Student: The starting design is an 81-residue minibinder against a TfoX N-terminal domain-containing protein from Acidobacteriota. How does it sit?

Target: MLELTPQQVRVVEKLVEHGFQVVAFPLYASRVGVCKGECAALLEPVPGGGMRVLGEAFFLVAGNPSVRVKRGGRQVFVWKKEEVPVTPERERALAEFALELSAHLLAHA

Starting binder: SRSSRQIARARREFSRLILALLRAARARGTRFSFSEAARILRRRYRRLLRELRDADREARREFRRIYRSMKNLLRNLFRRN

A model of the two together, with the target as the first chain:
Amino acid sequence: MLELTPQQVRVVEKLVEHGFQVVAFPLYASRVGVCKGECAALLEPVPGGGMRVLGEAFFLVAGNPSVRVKRGGRQVFVWKKEEVPVTPERERALAEFALELSAHLLAHA
Amino acid sequence: SRSSRQIARARREFSRLILALLRAARARGTRFSFSEAARILRRRYRRLLRELRDADREARREFRRIYRSMKNLLRNLFRRN
Repeated sequence: MLELTPQQVRVVEKLVEHGFQVVAFPLYASRVGVCKGECAALLEPVPGGGMRVLGEAFFLVAGNPSVRVKRGGRQVFVWKKEEVPVTPERERALAEFALELSAHLLAHA
Repeated sequence: SRSSRQIARARREFSRLILALLRAARARGTRFSFSEAARILRRRYRRLLRELRDADREARREFRRIYRSMKNLLRNLFRRN
């Protein structure tokens, strides 16, 4: 028996229709992930409702979830040995991803 | 790179397939099991792997990891069967 309701599946369907992709992250094996460009988020079901973001959106480094780390006077997004600088462009992309995702989740809640 | 583009395409294929499997599961209820969904996912994986015949060994290995992660996600979504 599928553990998602028809409403929750429809939310994922609408996201895919708007250019998001379903992704699986090994560290979060039971969570539906979504990504667009270099940004991603984890989703969780809302009992009696649709879906919501678990935690915050994150930047992908080599296709993997990253953490923000300070290195001296700068910040980087890090996954294992891979890192990329936190730049205004990447922060903007992450903010836009989060806003777009939130808008879709609210519209189909 | 070319290997990166091949992997990205495979992720898109799996994304569309996972959605289709979720839709089938909701439409068919208990008549559609994880075993059936996993068989469909494995068939698509084998087909895509053949299309990556000319890809380097590292790219093919990454593709297998993606497949295993998707299968595990799918298993967890059907957990109460």

Tutor: Every structure and outcome here comes from computation, with predicted interfaces standing in for measurements of binding. The binder uses helices 1 and 3. On helix 1, R12 and S15 meet the target's strand around Q21 and V22, L19 and R23 face its helix at E13, and L22, A25 and R26 gather around its L2. On helix 3, S69, M70 and L73 cover the target's V23, A24 and V32, while N76 and L77 hydrogen-bond to the backbone of its loops.

Student: What does the substitution L73F do in the binder?

Tutor: It ranks far worse. Leucine rests against the target's A24 and V32, and phenylalanine keeps both and adds R31. However, the binder's N76 and L77 lose their hydrogen bonds to the target backbone, and its R26 leaves L2. The larger ring may prop the neighboring residues away.

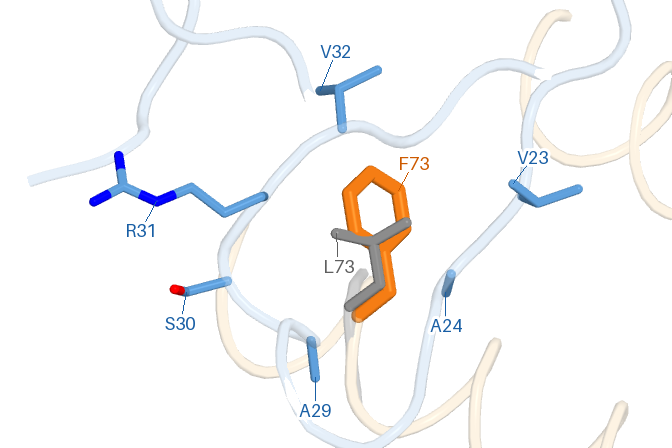
L73F near the target's A24, R31 and V32, with the old side chain gray, the new one orange and target residues blue. Dashes in these pictures mark polar contacts in a single prediction; the text counts only contacts that most of the models share.

Student: And L22Y?

Tutor: Predicted affinity falls sharply. Leucine lies against the target's L2, a natural hydrophobic pairing. With tyrosine the binder cannot be placed reliably, so there are no new contacts to read, but a long ring with a polar tip may not fit there.

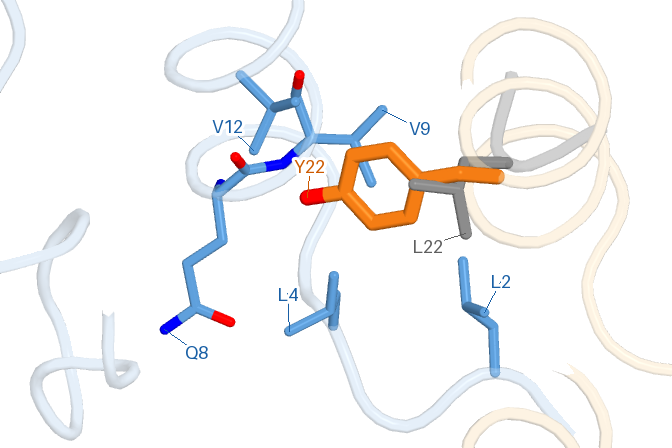
L22Y laid onto the earlier design's pose, near the target's L2, V9 and V12.

Student: How about L19H together with L22A?

Tutor: The pair is computed to be strongly unfavorable. The original leucines meet the target's E13 and V16, and its L2, respectively, whereas the variant's position is uncertain. Both substitutions give up aliphatic surface, and either could be responsible.

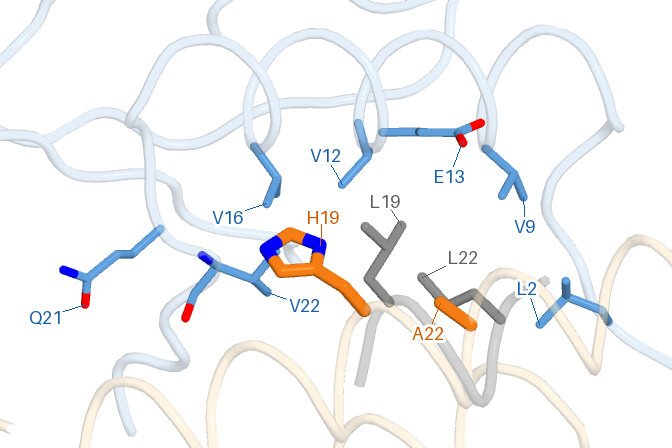
L19H and L22A laid onto the earlier design's pose, near the target's L2, E13 and V16.

Student: What happens with N76K and L77F?

Tutor: That variant ranks far worse. N76 hydrogen-bonds to the backbone of the target's A29, while L77 nestles against its L4 and V32 and forms a main-chain hydrogen bond with E3. No dependable arrangement replaces this. Lysine might miss the bond or phenylalanine might crowd the site; the pair cannot tell us which.

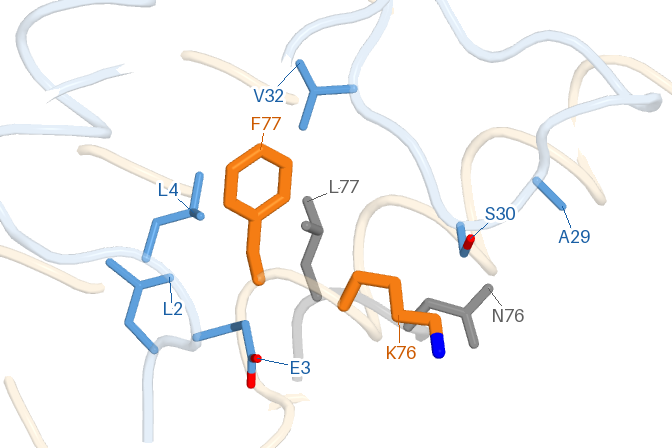
N76K and L77F near the target's L4, A29, S30 and V32.

Student: And M70L?

Tutor: Predicted affinity is essentially unchanged. Methionine and leucine both contact the target's V23, so either medium-sized hydrophobic side chain seems adequate. The starting design remains the incumbent, meaning the best so far, on which each variant is built.

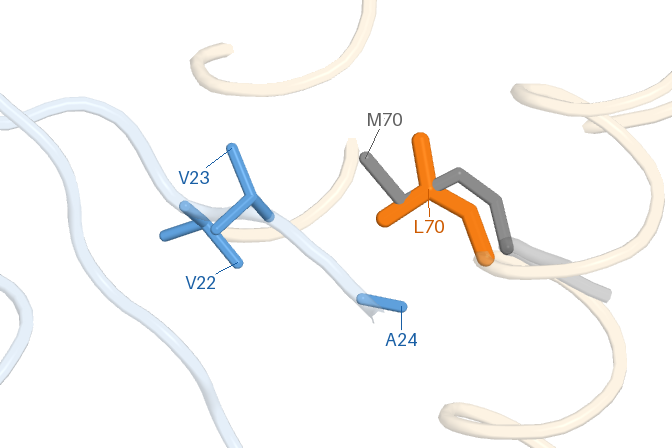
M70L beside the target's V22, V23 and A24.

Student: What about R12H with S15W?

Tutor: Together they rank much worse. R12 leans on the target's Q21, and S15 sits close enough to its strand to hydrogen-bond to the V22 backbone. The variant has no trustworthy placement. Tryptophan could be too large for serine's space, though the histidine may also contribute.

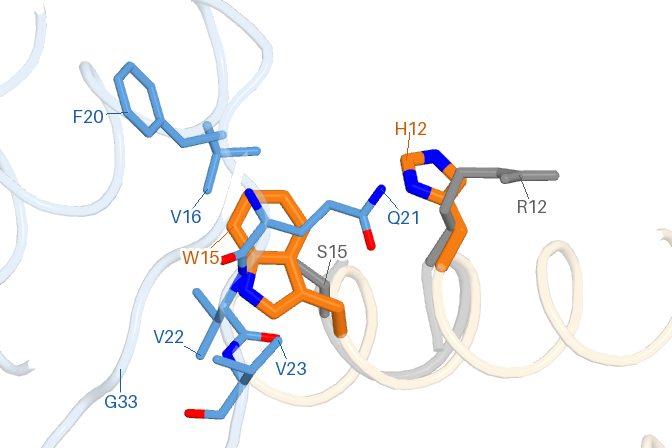
R12H and S15W laid onto the earlier design's pose, near the target's V16, Q21 and V22.

Student: How does R79G fare?

Tutor: Its predicted affinity falls steeply. R79 only grazes the target's E3, so the contacts don't explain why the modelled complex becomes uncertain. Glycine might loosen the binder's tail just beyond helix 3.

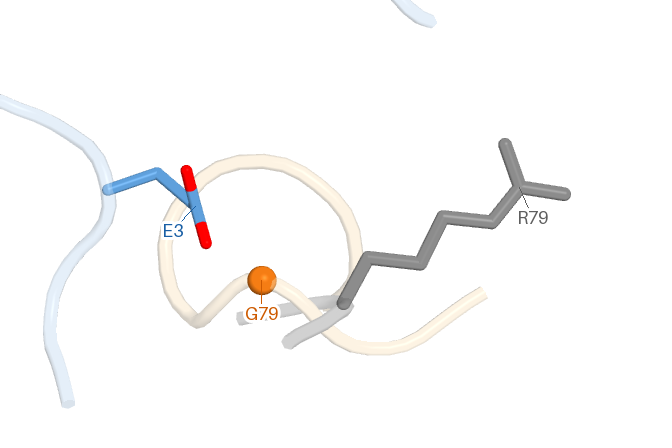
R79G near the target's E3.

Student: And R11V, back on helix 1?

Tutor: It also ranks far worse, with no convincing binding position. Arginine merely brushes the target's Q21 and G63, which again explains little. Valine removes a charge and is less suited to helices, and either might matter.

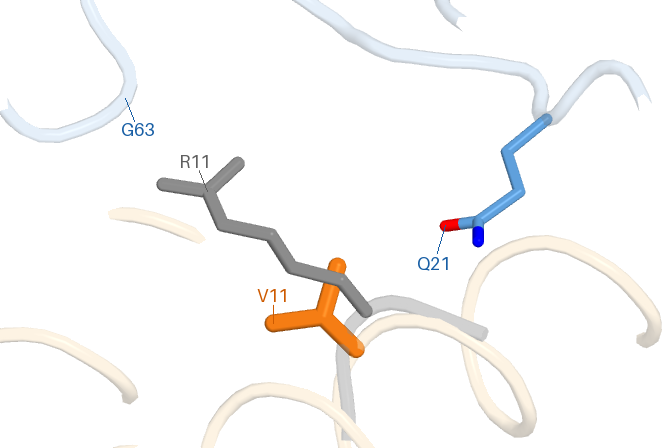
R11V laid onto the earlier design's pose, near the target's Q21 and G63.

Student: What comes of combining R12S and L77V?

Tutor: The combination is computed to be highly unfavorable. It shortens the side chain that meets the target's Q21 and the one that meets its L4 and V32. The resulting complex is too uncertain to inspect, and neither substitution is isolated.

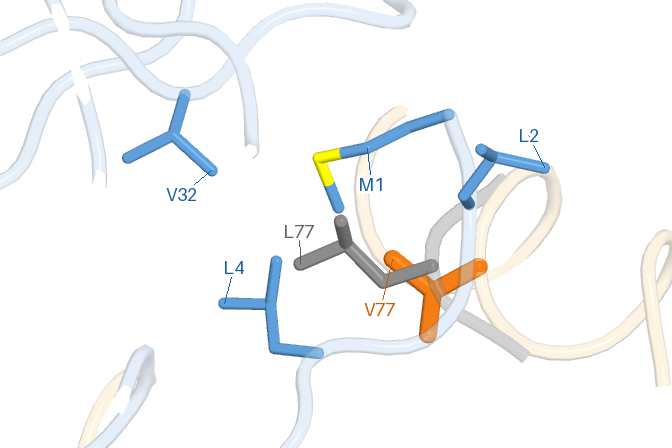
L77V near the target's L2, L4 and V32.

Student: What about L77A alone?

Tutor: Predicted affinity falls a long way, and the binder again has no reliable placement. Alanine could in principle keep the main-chain hydrogen bond to the target's E3. That suggests leucine's side chain matters too, by filling the hydrophobic space at the target's L4 and V32.

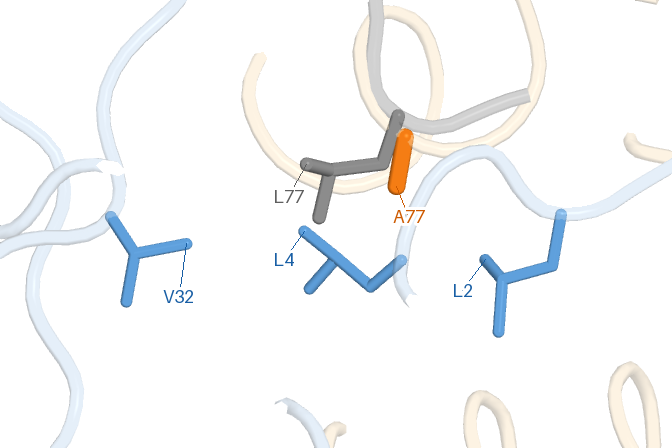
L77A near the target's L2, L4 and V32.

Student: And alanine at another leucine, L19A?

Tutor: It ranks about level with the incumbent. Leucine contacts the target's E13 and V16, while alanine only skims V16, and the binder shifts. Its R11 gains a hydrogen bond to the target's A24 backbone, I18 reaches V22 and L22 reaches E13, while S15 and R23 lose packing. These changes may offset each other, and the substitution is not kept.

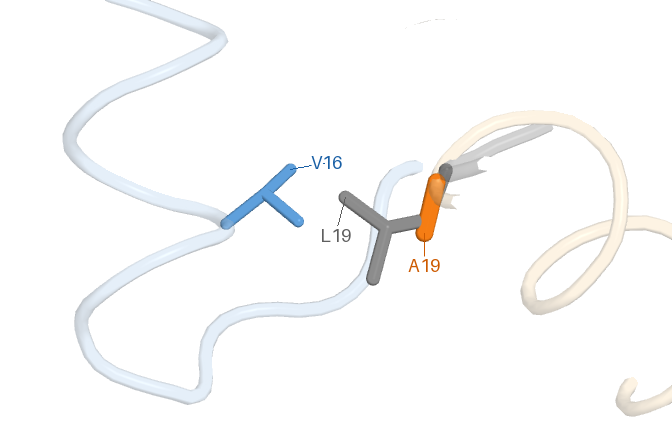
L19A near the target's V16, with the old binder laid onto the new pose.

Student: How do F78Y and R80H do?

Tutor: They rank worse. The ring at binder position 78 moves from the target's L2 to M1, and histidine hardly reaches E3, to which R80's backbone was hydrogen-bonded. Either change could weaken the modelled hold on the target's N-terminus.

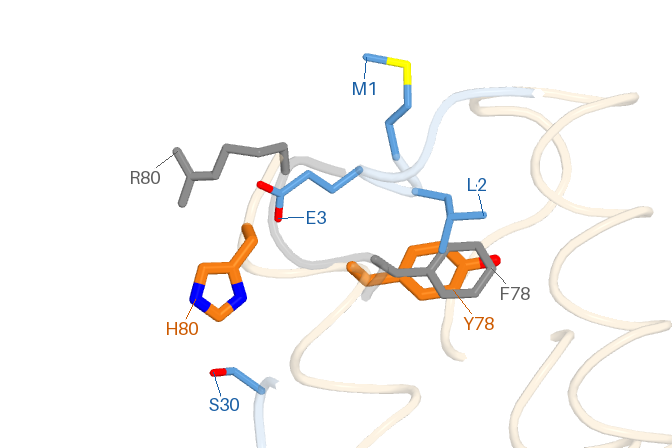
F78Y and R80H near the target's M1, L2 and E3.

Student: And L19R?

Tutor: It is computed to be very unfavorable. The target's E13 might look like a partner for arginine, but it already forms a salt bridge with the binder's R23, and this variant yields no credible complex. Since alanine is tolerated, the likelier problem is a long, charged side chain beside the target's V16.

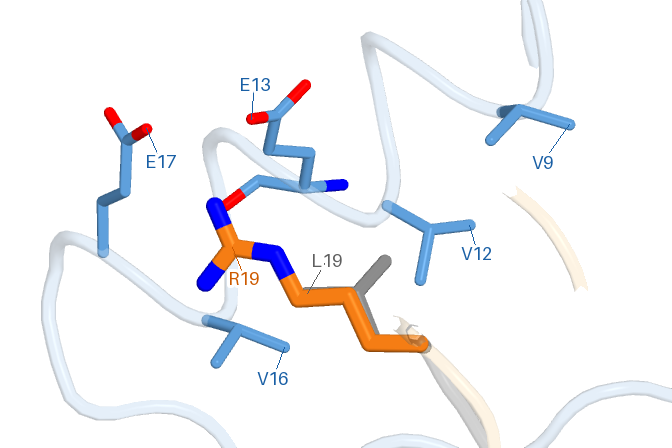
L19R laid onto the earlier design's pose, near the target's E13, V16 and E17.

Student: What about L19V with N72L?

Tutor: Predicted affinity rises, and this becomes the incumbent. Valine keeps leucine's contacts with the target's E13 and V16 and adds V12. L72 settles against the target's A29, which asparagine scarcely reached. The binder's S15 also gains V16 and M70 gains V22, although R80 loses its hydrogen bond to E3. Closer hydrophobic packing is a plausible reason, but neither substitution can take the credit alone.

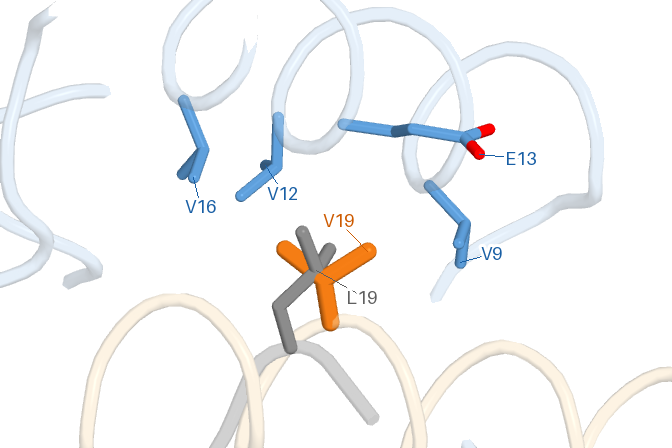
L19V near the target's V12, E13 and V16.

Student: On that design, what does L77Y do?

Tutor: It ranks far worse, leaving the binder's position in doubt. Leucine fits against the target's L4 and V32 while its backbone bonds to E3. Given the alanine result, this site seems to need a particular size and shape, which tyrosine probably exceeds.

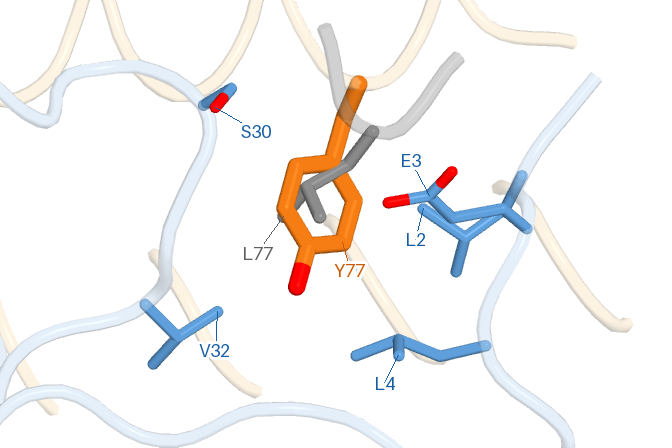
L77Y near the target's E3, L4 and V32.

Student: And S69N?

Tutor: This one ranks better and is carried forward as the incumbent. Serine contacts the target's A24; asparagine keeps that contact and extends to P26. The gain probably comes from covering more of this loop with a slightly longer side chain, as no new hydrogen bond appears.

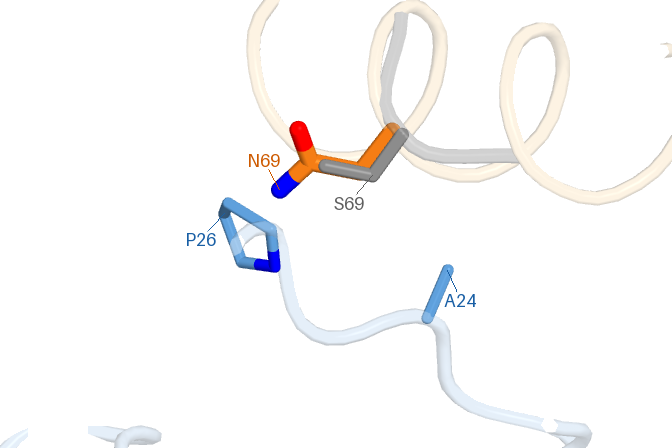
S69N beside the target's A24 and P26.

Student: What if T30G accompanies L77Y?

Tutor: Predicted affinity falls far below the incumbent's. Binder position 30 has no lasting target contact with either residue. Tyrosine lies along the target's M1, L2 and E3 and hydrogen-bonds to the L4 backbone, giving up leucine's packing with L4 and V32 and its main-chain bond to E3. Elsewhere some contacts form, including a hydrogen bond from N69 to the target's A24, but the binder's R12, V19 and L22 lose Q21, V16 and L2, respectively. Tyrosine is the likelier cause, given its earlier result alone.

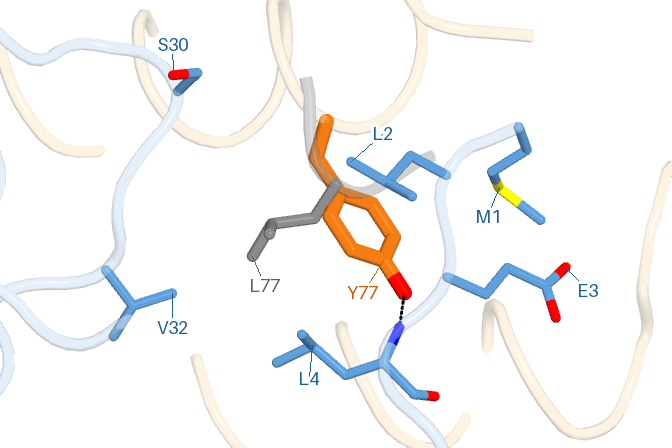
L77Y near the target's M1, L2, E3 and L4.

Student: And T30G with A8Q?

Tutor: The ranking hardly moves, so the incumbent stays. Glutamine hydrogen-bonds to the target's Q21, which alanine only brushed, and G30 still makes no steady contact. A bond at the edge of an interface may gain little over bonding to water, though the two substitutions could also cancel.

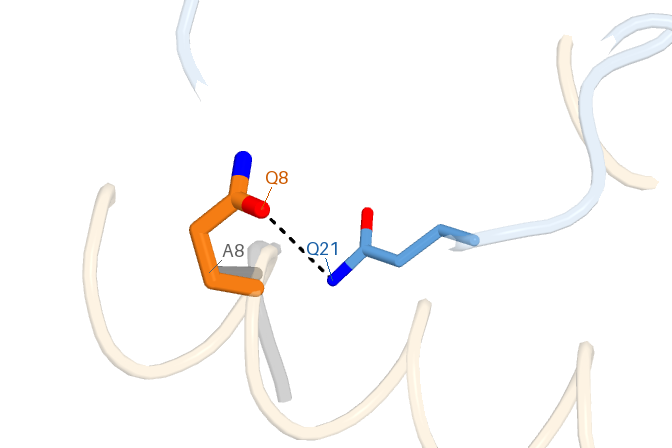
A8Q beside the target's Q21.

Student: Which design is best overall?

Tutor: The one carrying L19V, S69N and N72L. It ranks far better than the start, and its interface is predicted with confidence.

Final binder: SRSSRQIARARREFSRLIVALLRAARARGTRFSFSEAARILRRRYRRLLRELRDADREARREFRRIYRNMKLLLRNLFRRN

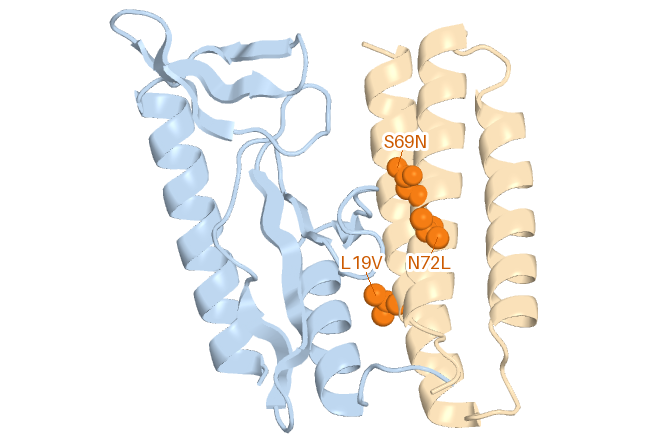
The whole final complex, with the target pale blue, the binder pale orange and side chains that differ from the start as orange spheres.

Student: So what does this target want from a binder?

Tutor: The predictions favor closely fitted aliphatic side chains. Keep leucine at binder position 77, against the target's L4 and V32 with its backbone bonded to E3, at 73, against A24 and V32, and at 22, against L2 and V9. Position 19 suits a compact hydrophobic residue facing the target's V12, E13 and V16, with valine favored in combination with leucine at 72 on A29. Asparagine at 69 reaches the target's P26, and methionine or leucine serves at 70.

The best model also retains polar links from the binder's S15 to the target's V22 backbone, N76 to the A29 backbone, R26 to the L4 backbone and R23 to E13, with F78 against L2, though none of these residues is varied alone.

The predictions argue against the aromatic replacements tried at binder positions 22, 73 and 77, alanine at 77 and arginine at 19. They also favor keeping R11 and R79, whose substitutions are costly despite their faint contacts in the starting design.